Target, the bacterial nitrogen regulatory protein P-II: MIKIEAIVRTSRFEAVKDALTQIGIQGITVSEVKGCGKQKGAVEHYRGSEYEIILHPKVKIEIVTVKDNMDKIIAAIEYGARTGEIGDGKIFVSEIIEAVQVRTGQRGVGVL

Starting nanobody, numbered sequentially along its chain: QVQLVESGGGSVQAGGSLRLSCAASGSVRSFTLMGWFRQAPGKEREGVAALIVEDGITYYADSVKGRFTVSLDNAKNTVYLQMNSLKPEDTALYYCAALRVYEDSRGRLQSRWYWGQGTQVTVSA

Predicted complex (target, then binder):
Amino acid sequence: MIKIEAIVRTSRFEAVKDALTQIGIQGITVSEVKGCGKQKGAVEHYRGSEYEIILHPKVKIEIVTVKDNMDKIIAAIEYGARTGEIGDGKIFVSEIIEAVQVRTGQRGVGVL
Amino acid sequence: QVQLVESGGGSVQAGGSLRLSCAASGSVRSFTLMGWFRQAPGKEREGVAALIVEDGITYYADSVKGRFTVSLDNAKNTVYLQMNSLKPEDTALYYCAALRVYEDSRGRLQSRWYWGQGTQVTVSA
């Protein structure tokens, strides 16, 4: 089992969601987050300062799935999110050692 | 060294049709995804239509659903975009793109994009 976490531009979320839906991925968790990285932050003239780190709104998408789905999910996310510019986001893949269905207590890939 | 070569762009009146072709210099079976992006003046590049090479599953941007069809001819190593009922909003530079997702020799996950040079599509009102 793997967890795929994608942080993408807010403006690209609908394209990513649509791509994931079309390849049959429907169990996603979405959260609004703020982040900064190598993308240049917008300069704010609040109190005349340009030294503050400015966090940009982003969307985080989380998917827990079988490893066999990894390549096509990554392809769908990259296709939906890519502009070619700095700030397109990042995808993280991690191992999940266990999944538990809270309602039943059942464990493993079958609860996904 | 994969090369992608687009053809089929041009000018058409609204309501017309065009078919784009993209020939790959090598086997398309090595790709995870093939498809089409477009970029209109002053806008970000966006995905238009794509397919997952292994299982043939396709996807489309909402703005083109029902009007555009992506398809792949494995024997010719060519991906196509059939564009029907074209609108002025479809005017853009269209790029063929392919994505390969693989593990490198150190076991690390890699994504590699390949791009064509683009073909212009212009739709007159």

All structures and binding effects described here were predicted by computation rather than measured.

## Candidate 1

The variant with Tyr59 to Asn and Trp113 to Arg was dropped, as it was predicted to bind worse than the starting design. In CDR2, Tyr59 had rested against target Ala19, Gln22 and Tyr79. In CDR3, Trp113 had contacted target Glu78, Tyr79 and Arg82. The variant could not be placed reliably, perhaps because both aromatic surfaces were gone.

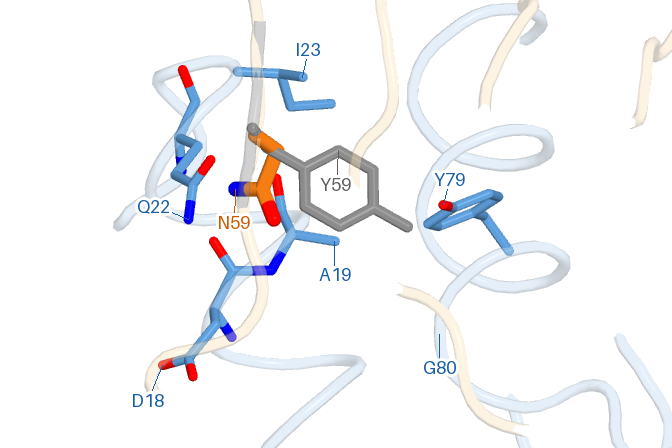
Tyr59 (gray) to Asn (orange), overlaid on the earlier pose, with target residues including Ala19, Gln22 and Tyr79 in blue. Each close-up shows one of several predicted models, with close polar atoms joined by dashes; only those that persist from model to model count as bonds in the text.

## Candidate 2

In predicted binding, the Tyr59 to Phe variant was greatly improved, and it became the current lead. Without its hydroxyl, the ring kept its partners and added target Ile23 and Ala76, although backbone hydrogen bonds from binder Val48 and Tyr60 were lost. This largely nonpolar helical patch probably suited a ring with no polar group to bury.

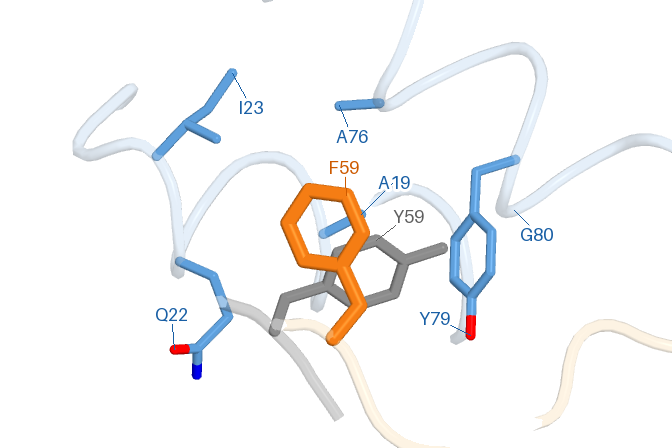
Tyr59 to Phe among target Ala19, Gln22, Ile23, Ala76 and Tyr79.

## Candidate 3

Here Ala50 to Ile and Trp113 to Arg were examined, and modelled binding was sharply diminished. No dependable pose emerged. Isoleucine may have crowded target Tyr79, which the small Ala50 of CDR2 had touched, while arginine may have been repelled by target Arg82.

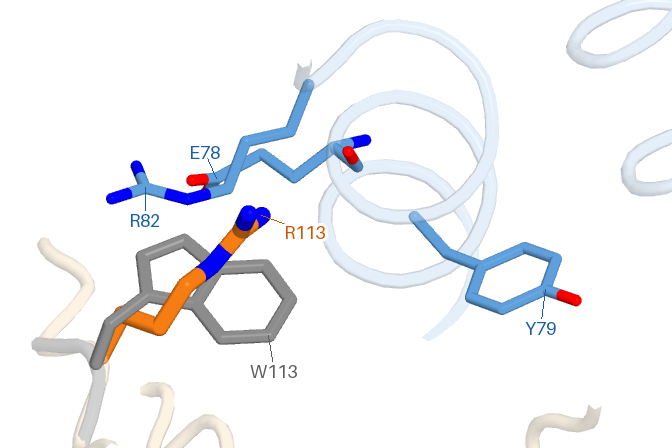
Trp113 to Arg, overlaid on the earlier pose, beside target Glu78, Tyr79 and Arg82.

## Candidate 4

Predicted binding after Ile52 to Leu and Val101 to Ile was on par with that of the current lead, which was retained. In CDR3, Ile101 kept target Asp71 and Ile74 and added Ala75. In CDR2, Leu52 only grazed target Lys72, against which isoleucine had packed, and binder Asp55 lost its salt bridge to that lysine. Gains and losses may have cancelled.

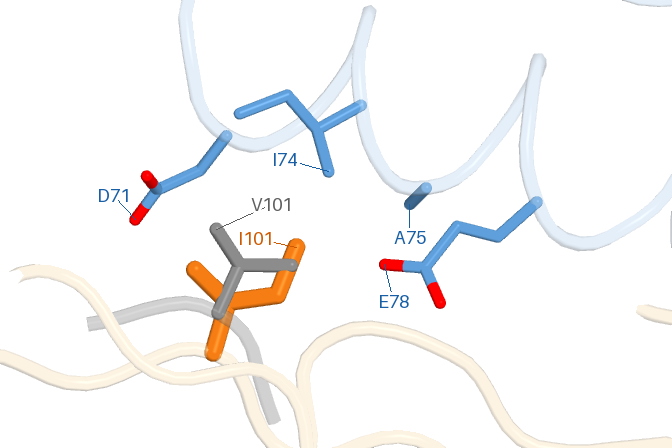
Val101 to Ile near target Asp71, Ile74 and Ala75.

## Candidate 5

Following Leu99 to Tyr and Val101 to Trp, the nanobody was expected to bind less tightly. These CDR3 positions kept their partners and gained hydrogen bonds to target Glu78 and Asp71, respectively. However, binder Thr32 lost target Ala75, and binder Leu109 lost target Met70 and Ile74, suggesting that the bulky rings displaced their neighbours.

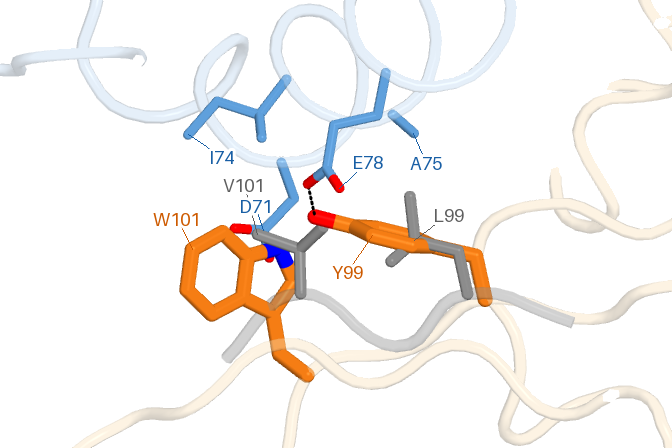
Leu99 to Tyr and Val101 to Trp, with target Asp71, Ile74, Ala75 and Glu78.

## Candidate 6

The Ser111 to Pro variant was discarded, with far weaker predicted binding. This CDR3 serine had hydrogen-bonded to target Glu78, whereas proline made no lasting contact. Proline cannot donate a hydrogen bond, and its rigid backbone may also have distorted the loop.

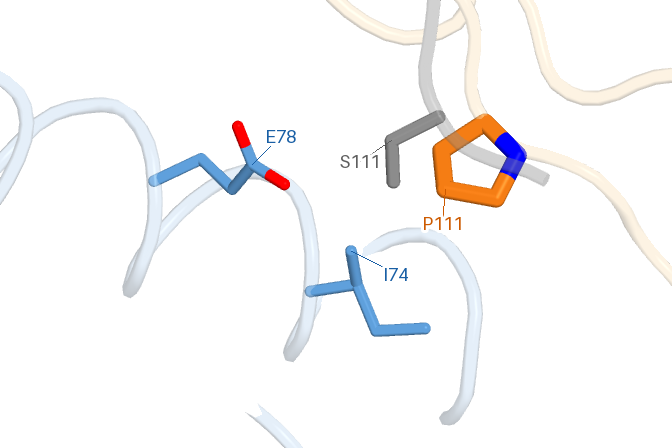
Ser111 to Pro near target Ile74 and Glu78.

## Candidate 7

In computed binding, the variant with Asp55 to Glu and Ser111 to Gly was severely impaired, and its pose was uncertain. Glutamate kept the charge but may have been too long for the salt bridge to target Lys72. Glycine removed the hydroxyl that had bonded to target Glu78 and possibly loosened CDR3.

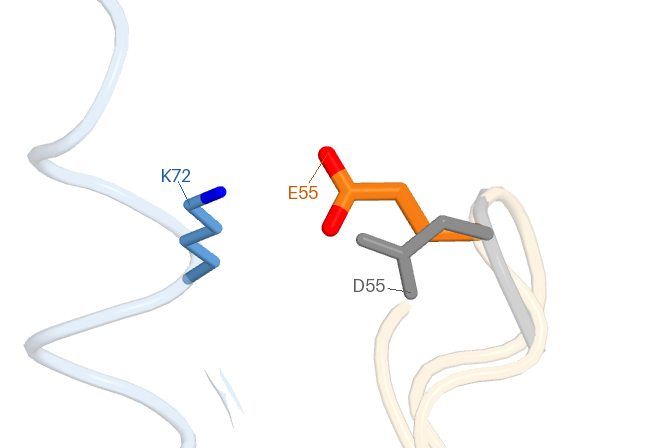
Asp55 to Glu beside target Lys72.

## Candidate 8

Here Val101 to Ile and Ser111 to Leu were examined. Predicted binding was enhanced, and both entered the current lead. Ile101 kept valine's partners, while Leu111 traded the hydrogen bond for packing against target Ile74 and Glu78. Elsewhere, binder Val48 regained its backbone bond to target Tyr79, though some packing was lost. Nonpolar contact could apparently replace serine's bond, but neither mutation was tested alone.

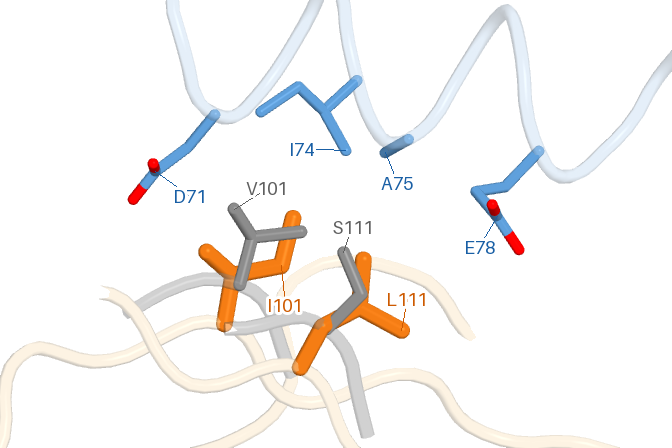
Val101 to Ile and Ser111 to Leu, with target Asp71, Ile74, Ala75 and Glu78.

## Candidate 9

Modelled binding after Leu33 to Met and Leu109 to Ile matched that of the current lead, and neither was kept. In CDR1, Met33 retained target Ala75 and added Tyr79. In CDR3, Ile109 touched target Met70 just as leucine had. These similarly sized hydrophobic residues seemed interchangeable.

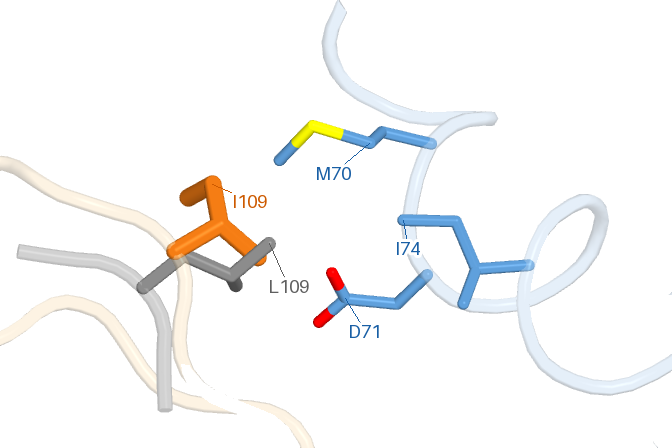
Leu109 to Ile near target Met70, Asp71 and Ile74.

## Candidate 10

Following Glu103 to Arg and Leu109 to Phe, the nanobody was predicted to bind more tightly and became the current lead. In CDR3, Glu103 had only brushed target Lys67, whereas arginine formed a salt bridge with target Asp71. Phe109 kept target Met70 and also reached Ile74. Complementary charge, a broader nonpolar surface or both could explain the gain.

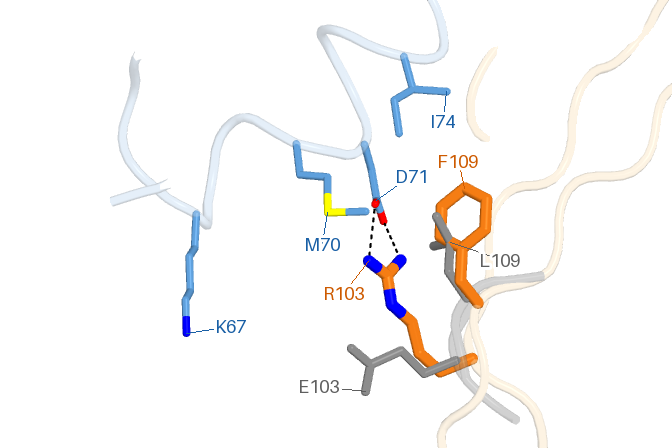
Glu103 to Arg and Leu109 to Phe, with target Lys67, Met70, Asp71 and Ile74.

## Candidate 11

The variant with Ile101 to Leu and Leu111 to Tyr was dropped, as its computed binding was much worse. Position 101 lost target Ala75, and Tyr111 found no stable partner where leucine had leaned on target Glu78. Altered branching or an oversized ring may have spoiled the fit against this helix.

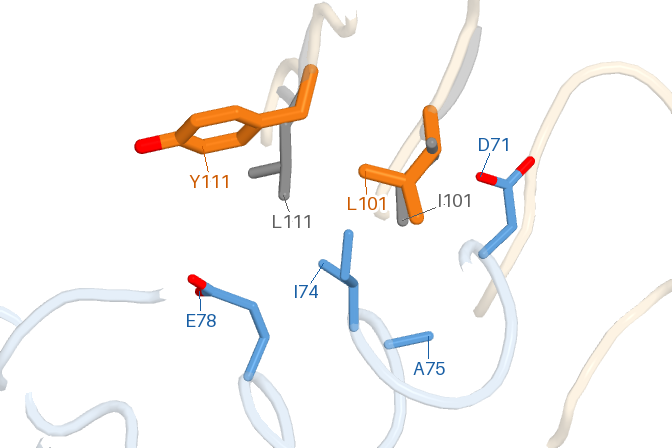
Ile101 to Leu and Leu111 to Tyr, with target Asp71, Ile74, Ala75 and Glu78.

## Candidate 12

In predicted binding, the variant with Asp55 to Thr and Leu99 to Pro was heavily impaired. It had no reliable pose. Threonine lacked the charge that had paired with target Lys72, and proline may have bent CDR3 where leucine had covered target Ala75.

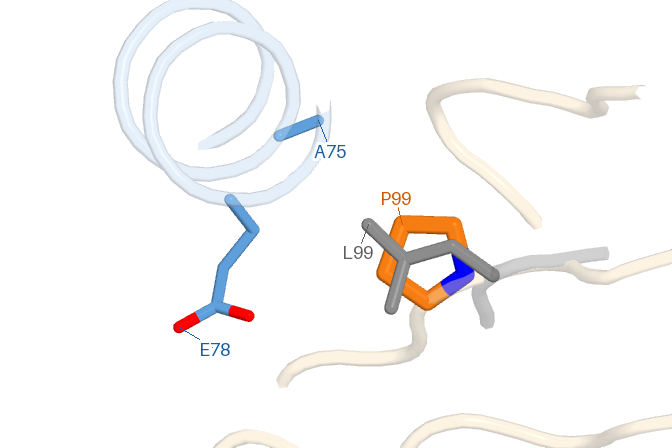
Leu99 to Pro near target Ala75 and Glu78.

## Candidate 13

Here Ile52 to Lys and Asp55 to Val were examined, and expected binding was greatly diminished. Both original residues had engaged target Lys72, through packing and a salt bridge respectively. The new contacts were uncertain, but removing an acid while adding a positive charge plausibly turned attraction into repulsion.

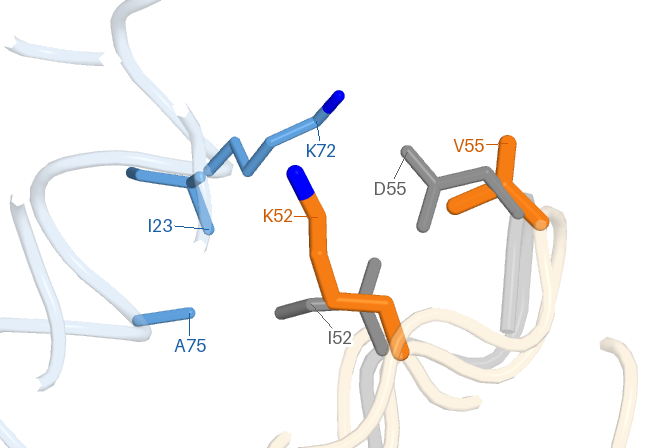
Ile52 to Lys and Asp55 to Val, overlaid on the earlier pose, with target Ile23, Lys72 and Ala75.

## Candidate 14

Computed binding after Ala50 to Leu and Leu99 to Thr was far worse than that of the current lead, and no trustworthy pose was found. As in candidate 3, a larger residue 50 may have collided with target Tyr79. The shorter, polar threonine may also have covered target Ala75 poorly.

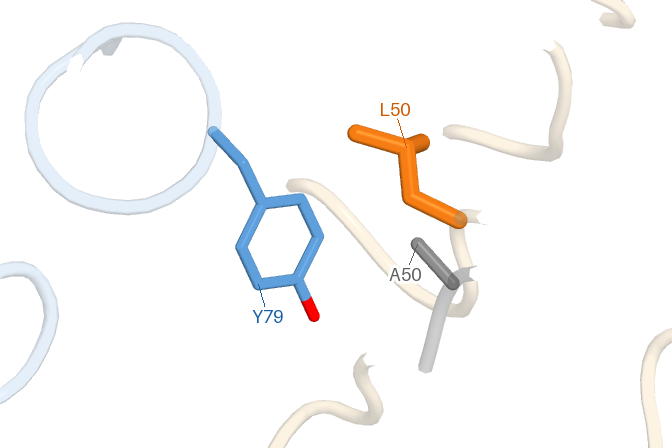
Ala50 to Leu beside target Tyr79.

## Candidate 15

Following Thr58 to Tyr, the nanobody was expected to bind about as tightly as the current lead, which stayed. This CDR2 position lost its backbone hydrogen bond to target Gln22, and binder Leu33 and Ile52 lost some packing. A new salt bridge from framework Glu44 to target Arg12 may have compensated.

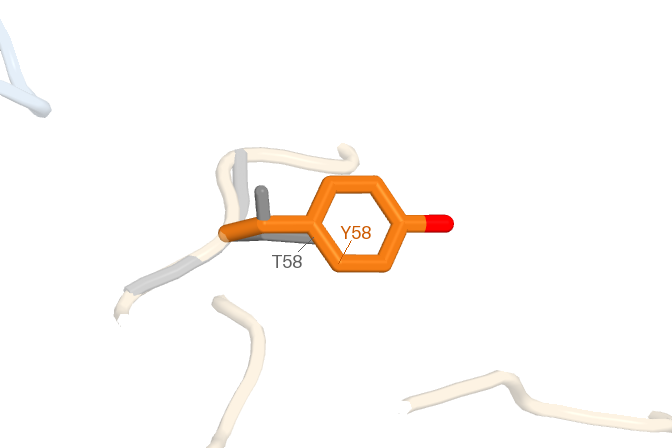
Thr58 to Tyr, with no target residue near enough to draw.

## Candidate 16

The variant with Thr32 to Ser and Phe59 to Tyr was rejected, with much weaker predicted binding. Its pose was unresolved. In CDR1, Thr32 had only skimmed target Asp71 and Ala75, whereas Phe59 had packed extensively. Given candidate 2, the restored hydroxyl was the likelier cause.

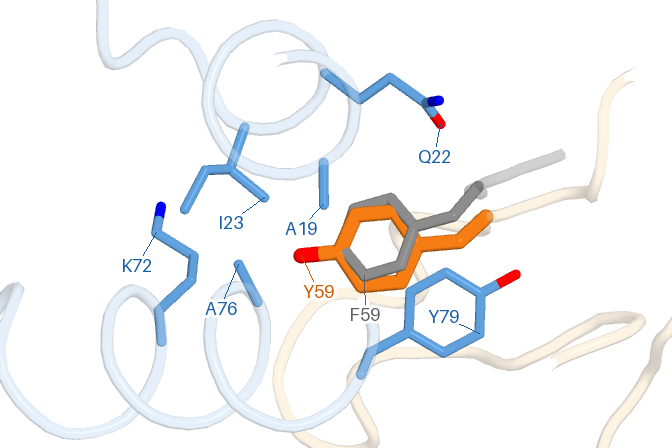
Phe59 to Tyr among target Ala19, Gln22, Ile23, Ala76 and Tyr79.

## The final design

The best design carried Tyr59 to Phe, Val101 to Ile, Glu103 to Arg, Leu109 to Phe and Ser111 to Leu, and was predicted to bind far better than the starting nanobody.

Final sequence: QVQLVESGGGSVQAGGSLRLSCAASGSVRSFTLMGWFRQAPGKEREGVAALIVEDGITFYADSVKGRFTVSLDNAKNTVYLQMNSLKPEDTALYYCAALRIYRDSRGRFQLRWYWGQGTQVTVSA

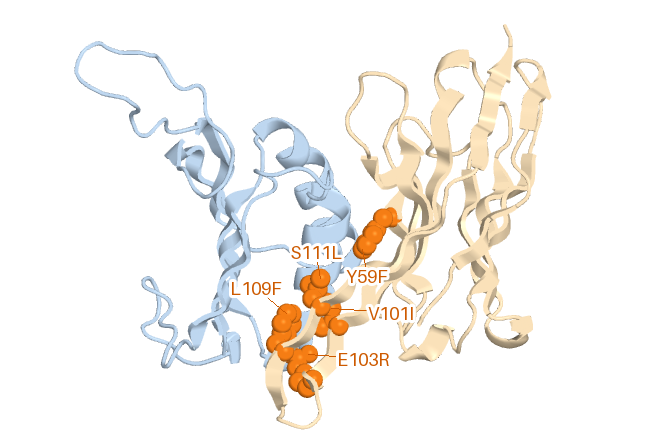
The final complex, with the target pale blue, the binder pale orange and the mutated side chains as orange spheres.

The predictions favored nonpolar coverage of the target's helices. The clearest preference was for Phe59, against target Ala19, Gln22, Ile23, Ala76 and Tyr79. In CDR3, aliphatic Leu99, Ile101 and Leu111 and aromatic Phe109 covered the target from Met70 to Glu78, while Trp113 held target Glu78 and Arg82. Complementary charges completed the interface, with binder Asp55 facing target Lys72 and binder Arg103 facing target Asp71.

They disfavored a hydroxyl on the ring at binder position 59 and proline at 111. Less certainly, since these mutations came in pairs, they argued against enlarging Ala50, replacing Asp55, Leu99 or Trp113, adding positive charge at 52, or placing large aromatic rings at 101 or 111.